Side-chain replacements in a minibinder against CheW

The target was the purine-binding chemotaxis protein CheW from a Gammaproteobacteria bacterium.

Target sequence: MSPLSTRDPLAILHDMERRSRAHAIGMPQREEVKVGWSGIAFRVGKENLLVHADEILEILTYPAITRVPGTQAWVKGVANVRGNLLPVMDLGGYLNGHRTPVNRTTRVLVSNQQGVFVGLVVDEVLGQRQFDEDERFTWDAANDDALDSTPYSAEGFRRDEETWRVFKLGQLTTQSRFMQVAV

Starting binder sequence: MKIRAYFRKDEDGNQVVDVYLEDGDKKESFEFTFDAKDLSDDEIFKKIFEVLKFLYSGKEVEYELIKVN

The two are predicted to dock like this:
Amino acid sequence: MSPLSTRDPLAILHDMERRSRAHAIGMPQREEVKVGWSGIAFRVGKENLLVHADEILEILTYPAITRVPGTQAWVKGVANVRGNLLPVMDLGGYLNGHRTPVNRTTRVLVSNQQGVFVGLVVDEVLGQRQFDEDERFTWDAANDDALDSTPYSAEGFRRDEETWRVFKLGQLTTQSRFMQVAV
Amino acid sequence: MKIRAYFRKDEDGNQVVDVYLEDGDKKESFEFTFDAKDLSDDEIFKKIFEVLKFLYSGKEVEYELIKVN
């Protein structure tokens, strides 16, 4: 059976499925999408990552930062964002020692997971993404840390020769290394 | 380690916090601000303390927070 479309005299037959939605004349055609995942895509270094939108309070351009002495190299400092204090951490610096450059694509993901209110510097935010269940892909654990303690999920998606890995901000804040901000 | 923080309002009503750190012979300082227009002194104290506690978690710290008029 051919996919349903505007009436095509050819093989509509296939249409026939005909029948189904018989009285749809005049109604817009809808294609059901099987959403497997939905959220925000971002980049840290060369890594394409995904995060559930409910883990993000907002996305900022890079703010003015006050440096805080005696803290880890991946701690940028604190920012005054519309009057609120926000500790700001370099996510690329934390994960893999990549000092995130500050330029026009740099963004800060604001999160409050498990009571930890922080801004996370990332190289770029690529926007909202939806992936179909057919695009689901499981990361090879043989090359990664244990998943039960890491913010990197085994869950991922592949589209157009690009792979995306789900990243869990809630797991990040459970890591003792992330919470040990002072040196 | 000892942290002494002096907090005051500037002419625009922003809370200004001057932080002084002493860790043995090492002395450091930094300053930050936030909007405290509708906050009581106790709420200001708590906000300053919670941020500093997060930043210096994992250290044994003696805190002294001092309001300056």

All structures and effects on binding described here were computed predictions, not laboratory measurements.

The predicted outcome of F32P for engagement of the target was a loss. In the binder's third strand, Phe32 had rested against target Val78 and Leu85, whereas proline kept only Leu85. Proline is shorter and lacks the backbone NH used in strand pairing, so it may have both uncovered a hydrophobic patch and disturbed the sheet. The starting design remained the parent sequence.

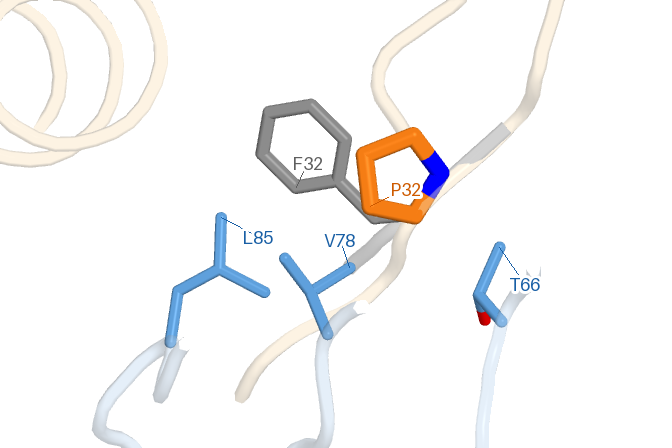
F32P near target Thr66, Val78 and Leu85, with the old side chain gray, the new one orange and target residues blue. Only one of the repeated predictions is pictured each time, with dashes for its possible hydrogen bonds; the text follows the consensus of the predictions, so the two can differ.

When the binder underwent F34Y, its complex was predicted to form less readily. This third-strand position still touched target Leu85, and tyrosine added a hydrogen bond to the backbone of target Gly83, while binder Phe32 lost target Val78. The new bond perhaps failed to repay the cost of taking a hydroxyl out of water.

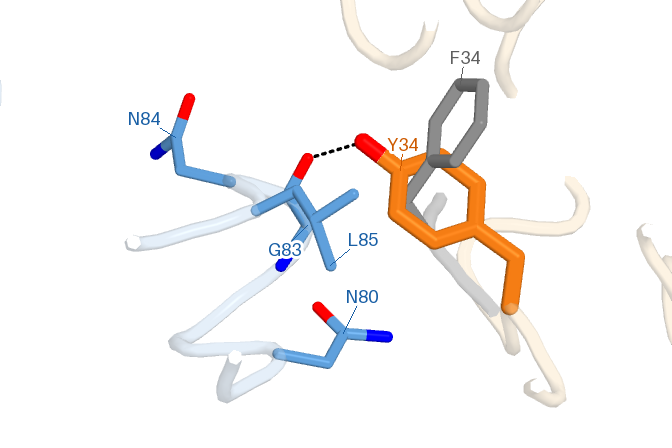
F34Y near target Asn80, Gly83, Asn84 and Leu85.

In the F54Y mutant, the modelled interaction was disfavoured. Phe54, in the binder's helix, had occupied a hydrophobic pocket of target Pro87, Met89, Val116, Val118, Met179 and Val181. Tyrosine lost Val116, and the contacts of neighbouring binder residues shifted, suggesting that the pocket accommodated a polar tip poorly.

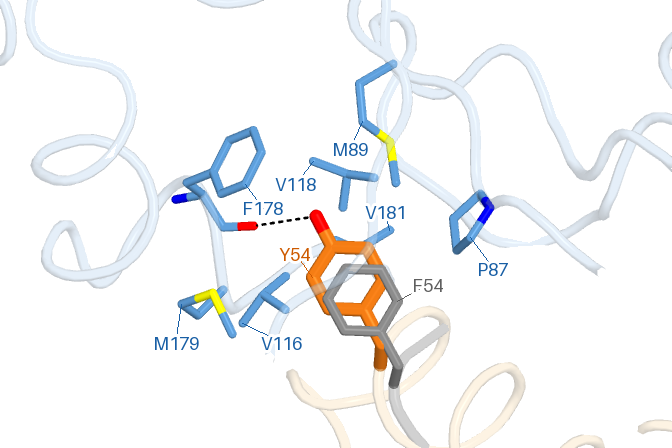
F54Y among target residues including Pro87, Met89, Val116 and Val118.

For F34M, the computed outcome was essentially no change, and the parent sequence was retained. Methionine, flexible and nonpolar, preserved the contact with target Leu85, so a ring seemed dispensable. Binder Phe32 again lost target Val78, making that loss alone an unlikely explanation for the tyrosine result.

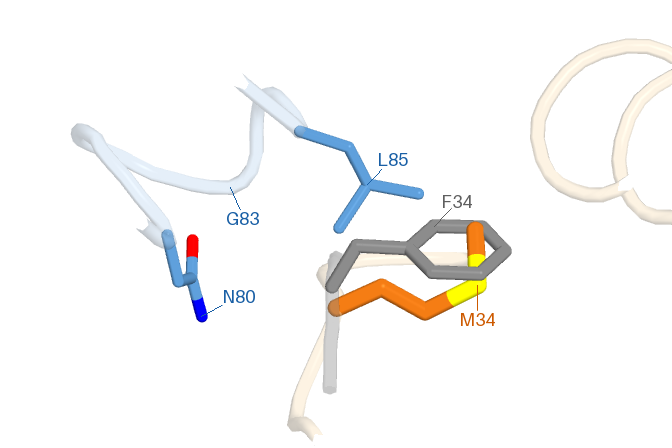
F34M beside target Asn80, Gly83 and Leu85.

With L21A, the complex was expected to form about as readily as before. Shortening this second-strand side chain removed its contact with target Pro69. Binder Glu28 and Phe30 still covered that proline, which may have made the leucine redundant. The replacement was not kept.

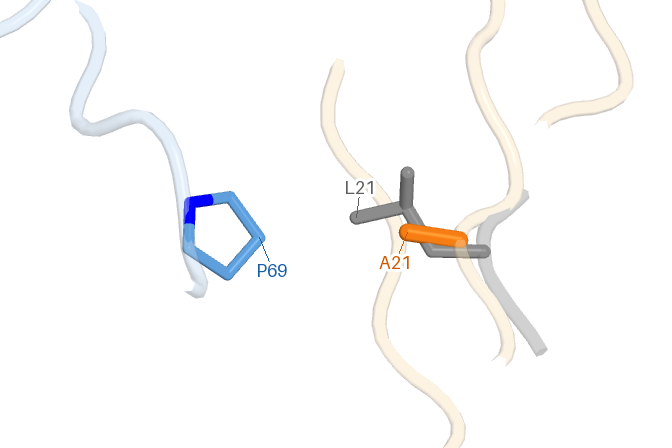
L21A beside target Pro69.

Under the S29V replacement, the predicted interaction was largely unaffected, and the parent sequence stood. Ser29, in the binder's third strand, had only grazed target Pro69, and valine made no lasting contact with the target. Valine generally suits strands, but here it apparently had little to engage.

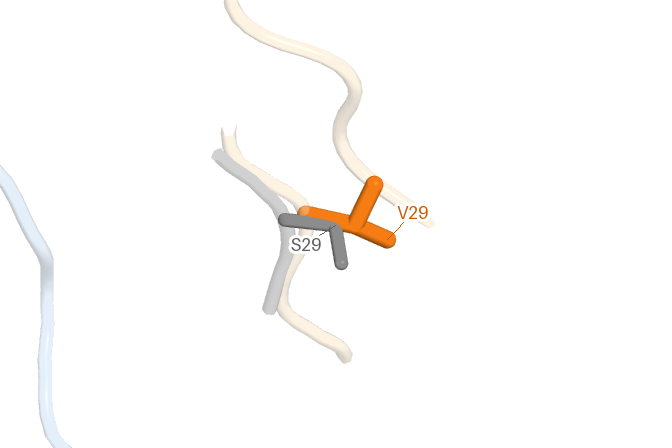
S29V, with no target residue near enough to draw.

The modelled outcome of E28I was a loss of engagement. Both side chains lay against target Pro69 from the third strand. Elsewhere, binder Lys47 and Ile48 gained contacts, while binder Leu55 lost target Val78 and binder Ser57 lost its hydrogen bond to target Met179. These mixed changes did not clearly explain the result.

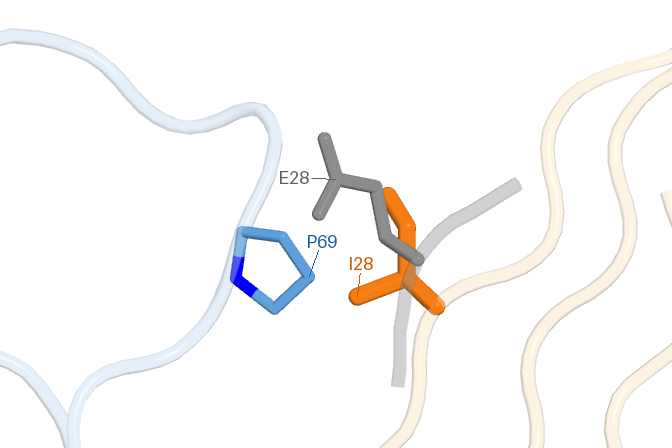
E28I beside target Pro69.

When the binder underwent K47V, the complex was predicted to form far less readily. Lys47, in the binder's helix, had only brushed target Asn84 and Leu85, and valine settled against Leu85, so the contacts did not account for so large a loss. Removal of the charge or valine's poor fit to helices may have contributed.

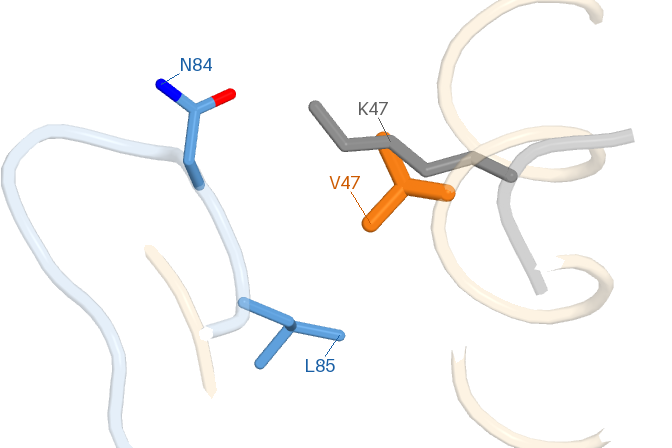
K47V near target Asn84 and Leu85.

In the F34V mutant, the computed interaction was disfavoured. Valine no longer reached target Leu85 and scarcely met target Gly83, while binder Phe32 and Leu55 both lost target Val78. Taken with the tyrosine and methionine mutants, this suggested that position 34 needed a side chain both long and nonpolar.

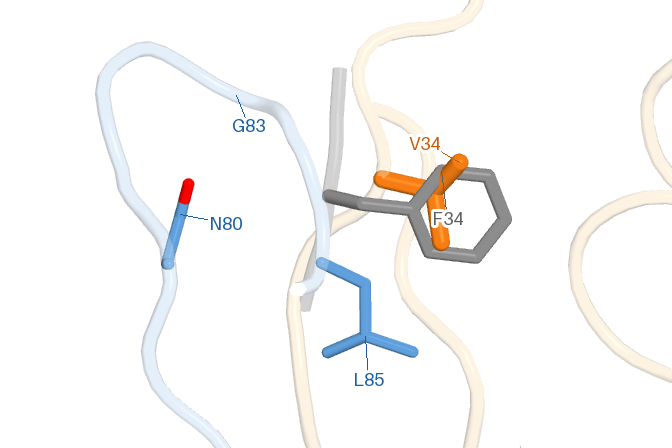
F34V near target Asn80, Gly83 and Leu85.

The outcome of F54M for predicted engagement was little change, and it was not adopted. Methionine occupied much the same pocket, giving up target Val181 but keeping target Val116, which tyrosine had lost. Nonpolar filling therefore seemed to matter more than aromaticity.

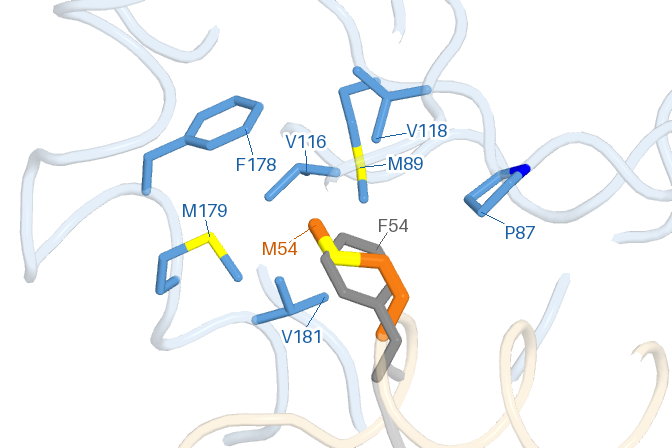
F54M among target residues including Pro87, Met89, Val116 and Val181.

With A36Q, the complex was predicted to form more readily. Ala36, in a binder loop, had made no persistent contact, whereas the longer glutamine lay against target Arg82 and Gly83, a polar loop suited to its amide. Binder Lys47 also gained packing and a hydrogen bond at the Gly83 backbone, and binder Ile48 met target Leu85. These gains apparently outweighed the contacts that binder Leu55, Tyr56 and Ser57 lost with target Val78, Val68 and Met179, respectively. This mutant became the parent sequence.

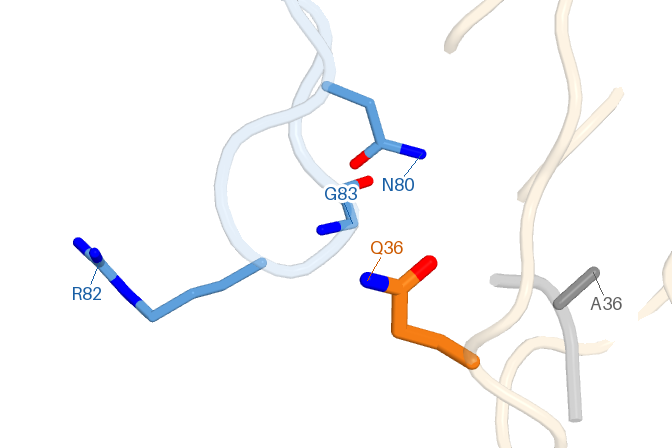
A36Q near target Asn80, Arg82 and Gly83, with the old binder laid onto the new pose.

Under the Y56E replacement, the modelled interaction was strongly disfavoured. Tyr56, at the end of the binder's helix, had formed a hydrogen bond to the backbone of target Pro69. With glutamate, the binder could not be placed reliably. A shorter, charged side chain unable to donate that bond was a plausible cause.

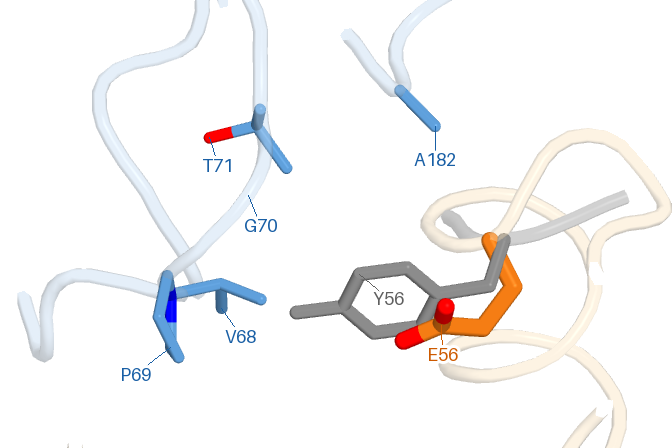
Y56E with target Val68, Pro69, Gly70, Thr71 and Ala182.

The predicted outcome of L55D was a large loss of engagement. Leu55, in the binder's helix, had touched target Val68 and shared a backbone hydrogen bond with target Ala182. The mutant yielded no trustworthy arrangement of the complex, probably because aspartate brought a charge into hydrophobic surroundings.

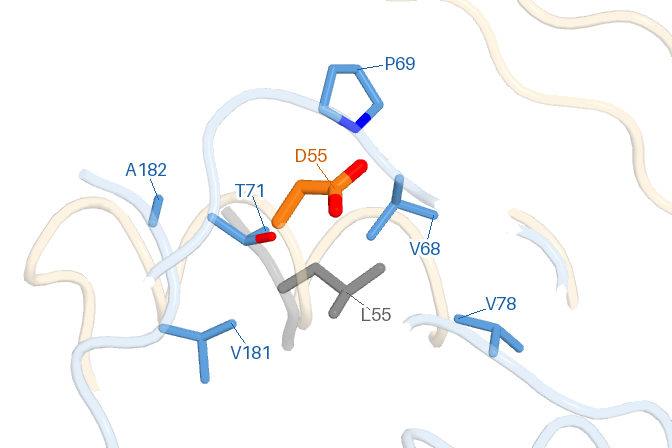
L55D laid onto the earlier design's pose, near target Val68, Val78, Val181 and Ala182.

When the binder underwent I48V, its complex was expected to form more readily. Ile48, in the binder's helix, had pressed against target Leu85, and the smaller valine only skimmed it. No new contact explained the gain, although trimming the side chain may have eased crowding. I48V joined A36Q in the parent sequence.

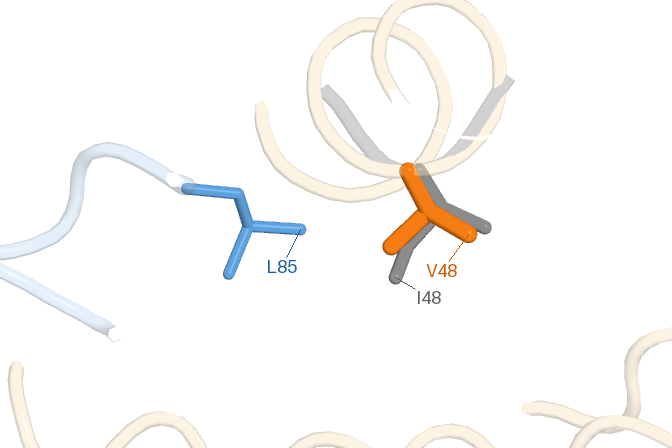
I48V beside target Leu85.

In the L55V mutant, the computed interaction was essentially unaffected, so leucine stayed. Valine exchanged target Val68 for target Val181 and preserved the backbone bond to target Ala182, which binder Tyr56 now also touched. Set beside the aspartate result, this suggested that the position tolerated a smaller side chain provided it was nonpolar.

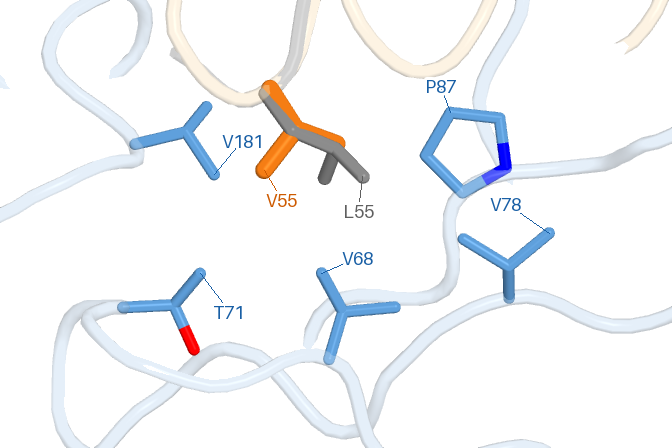
L55V near target Val68, Thr71, Val78, Pro87 and Val181.

The outcome of Y56E, this time in the parent sequence carrying I48V, was again a large predicted loss. Binder Tyr56 had still been bonded to the backbone of target Pro69, and glutamate again left the binder's placement uncertain. The repeat supported the inference that this site suited tyrosine much better than a carboxylate.

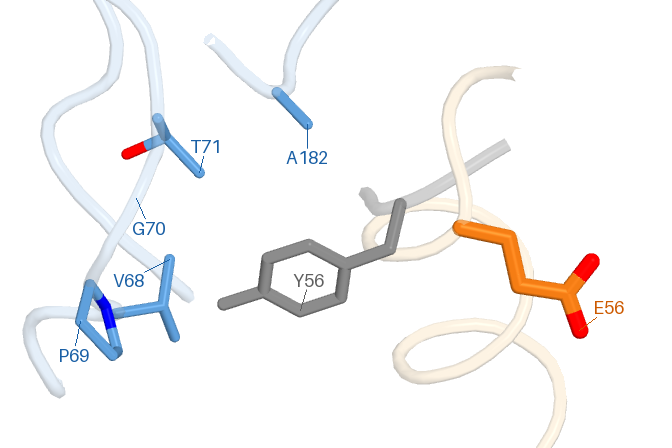
Y56E laid onto the earlier design's pose, near target Val68, Pro69, Gly70, Thr71 and Ala182.

The best design carried A36Q and I48V. Its predicted binding was far better than that of the starting design, and its interface was modelled with confidence.

Final binder sequence: MKIRAYFRKDEDGNQVVDVYLEDGDKKESFEFTFDQKDLSDDEIFKKVFEVLKFLYSGKEVEYELIKVN

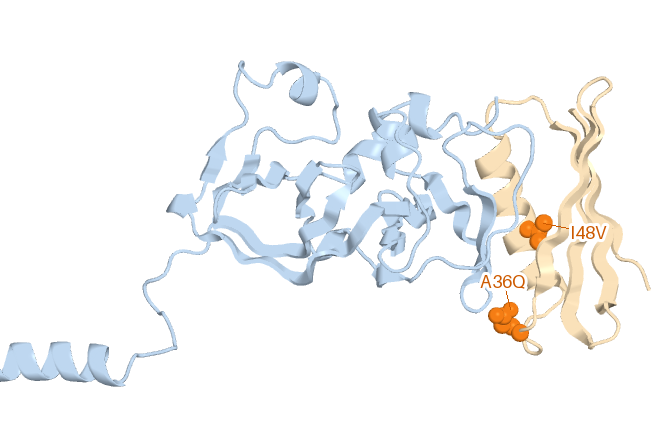
The whole final complex, with the target pale blue, the binder pale orange and side chains that differ from the start as orange spheres.

Overall, the predictions favoured a binder that covered the target's hydrophobic surface with a strand and a helix. Binder Phe30, Phe32, Phe34 and Val51 together spanned target Val68, Pro69, Val78, Leu85 and Pro87, while binder Phe54 filled the pocket around target Met89, Val116 and Val118. Binder positions 34 and 54 did best with phenylalanine or methionine, position 55 accepted leucine or valine, and position 48 preferred valine to isoleucine.

Around that core, the predictions favoured side chains able to reach the target's loops: binder Gln36 against target Arg82 and Gly83, binder Lys47 hydrogen-bonded to target Gly83 and Asn84, and binder Tyr56 bonded to the backbone of target Pro69. In the binder, they most strongly disfavoured aspartate at 55, glutamate at 56 and valine at 47. They also argued against tyrosine at 34 or 54, valine at 34, proline at 32 and isoleucine at 28.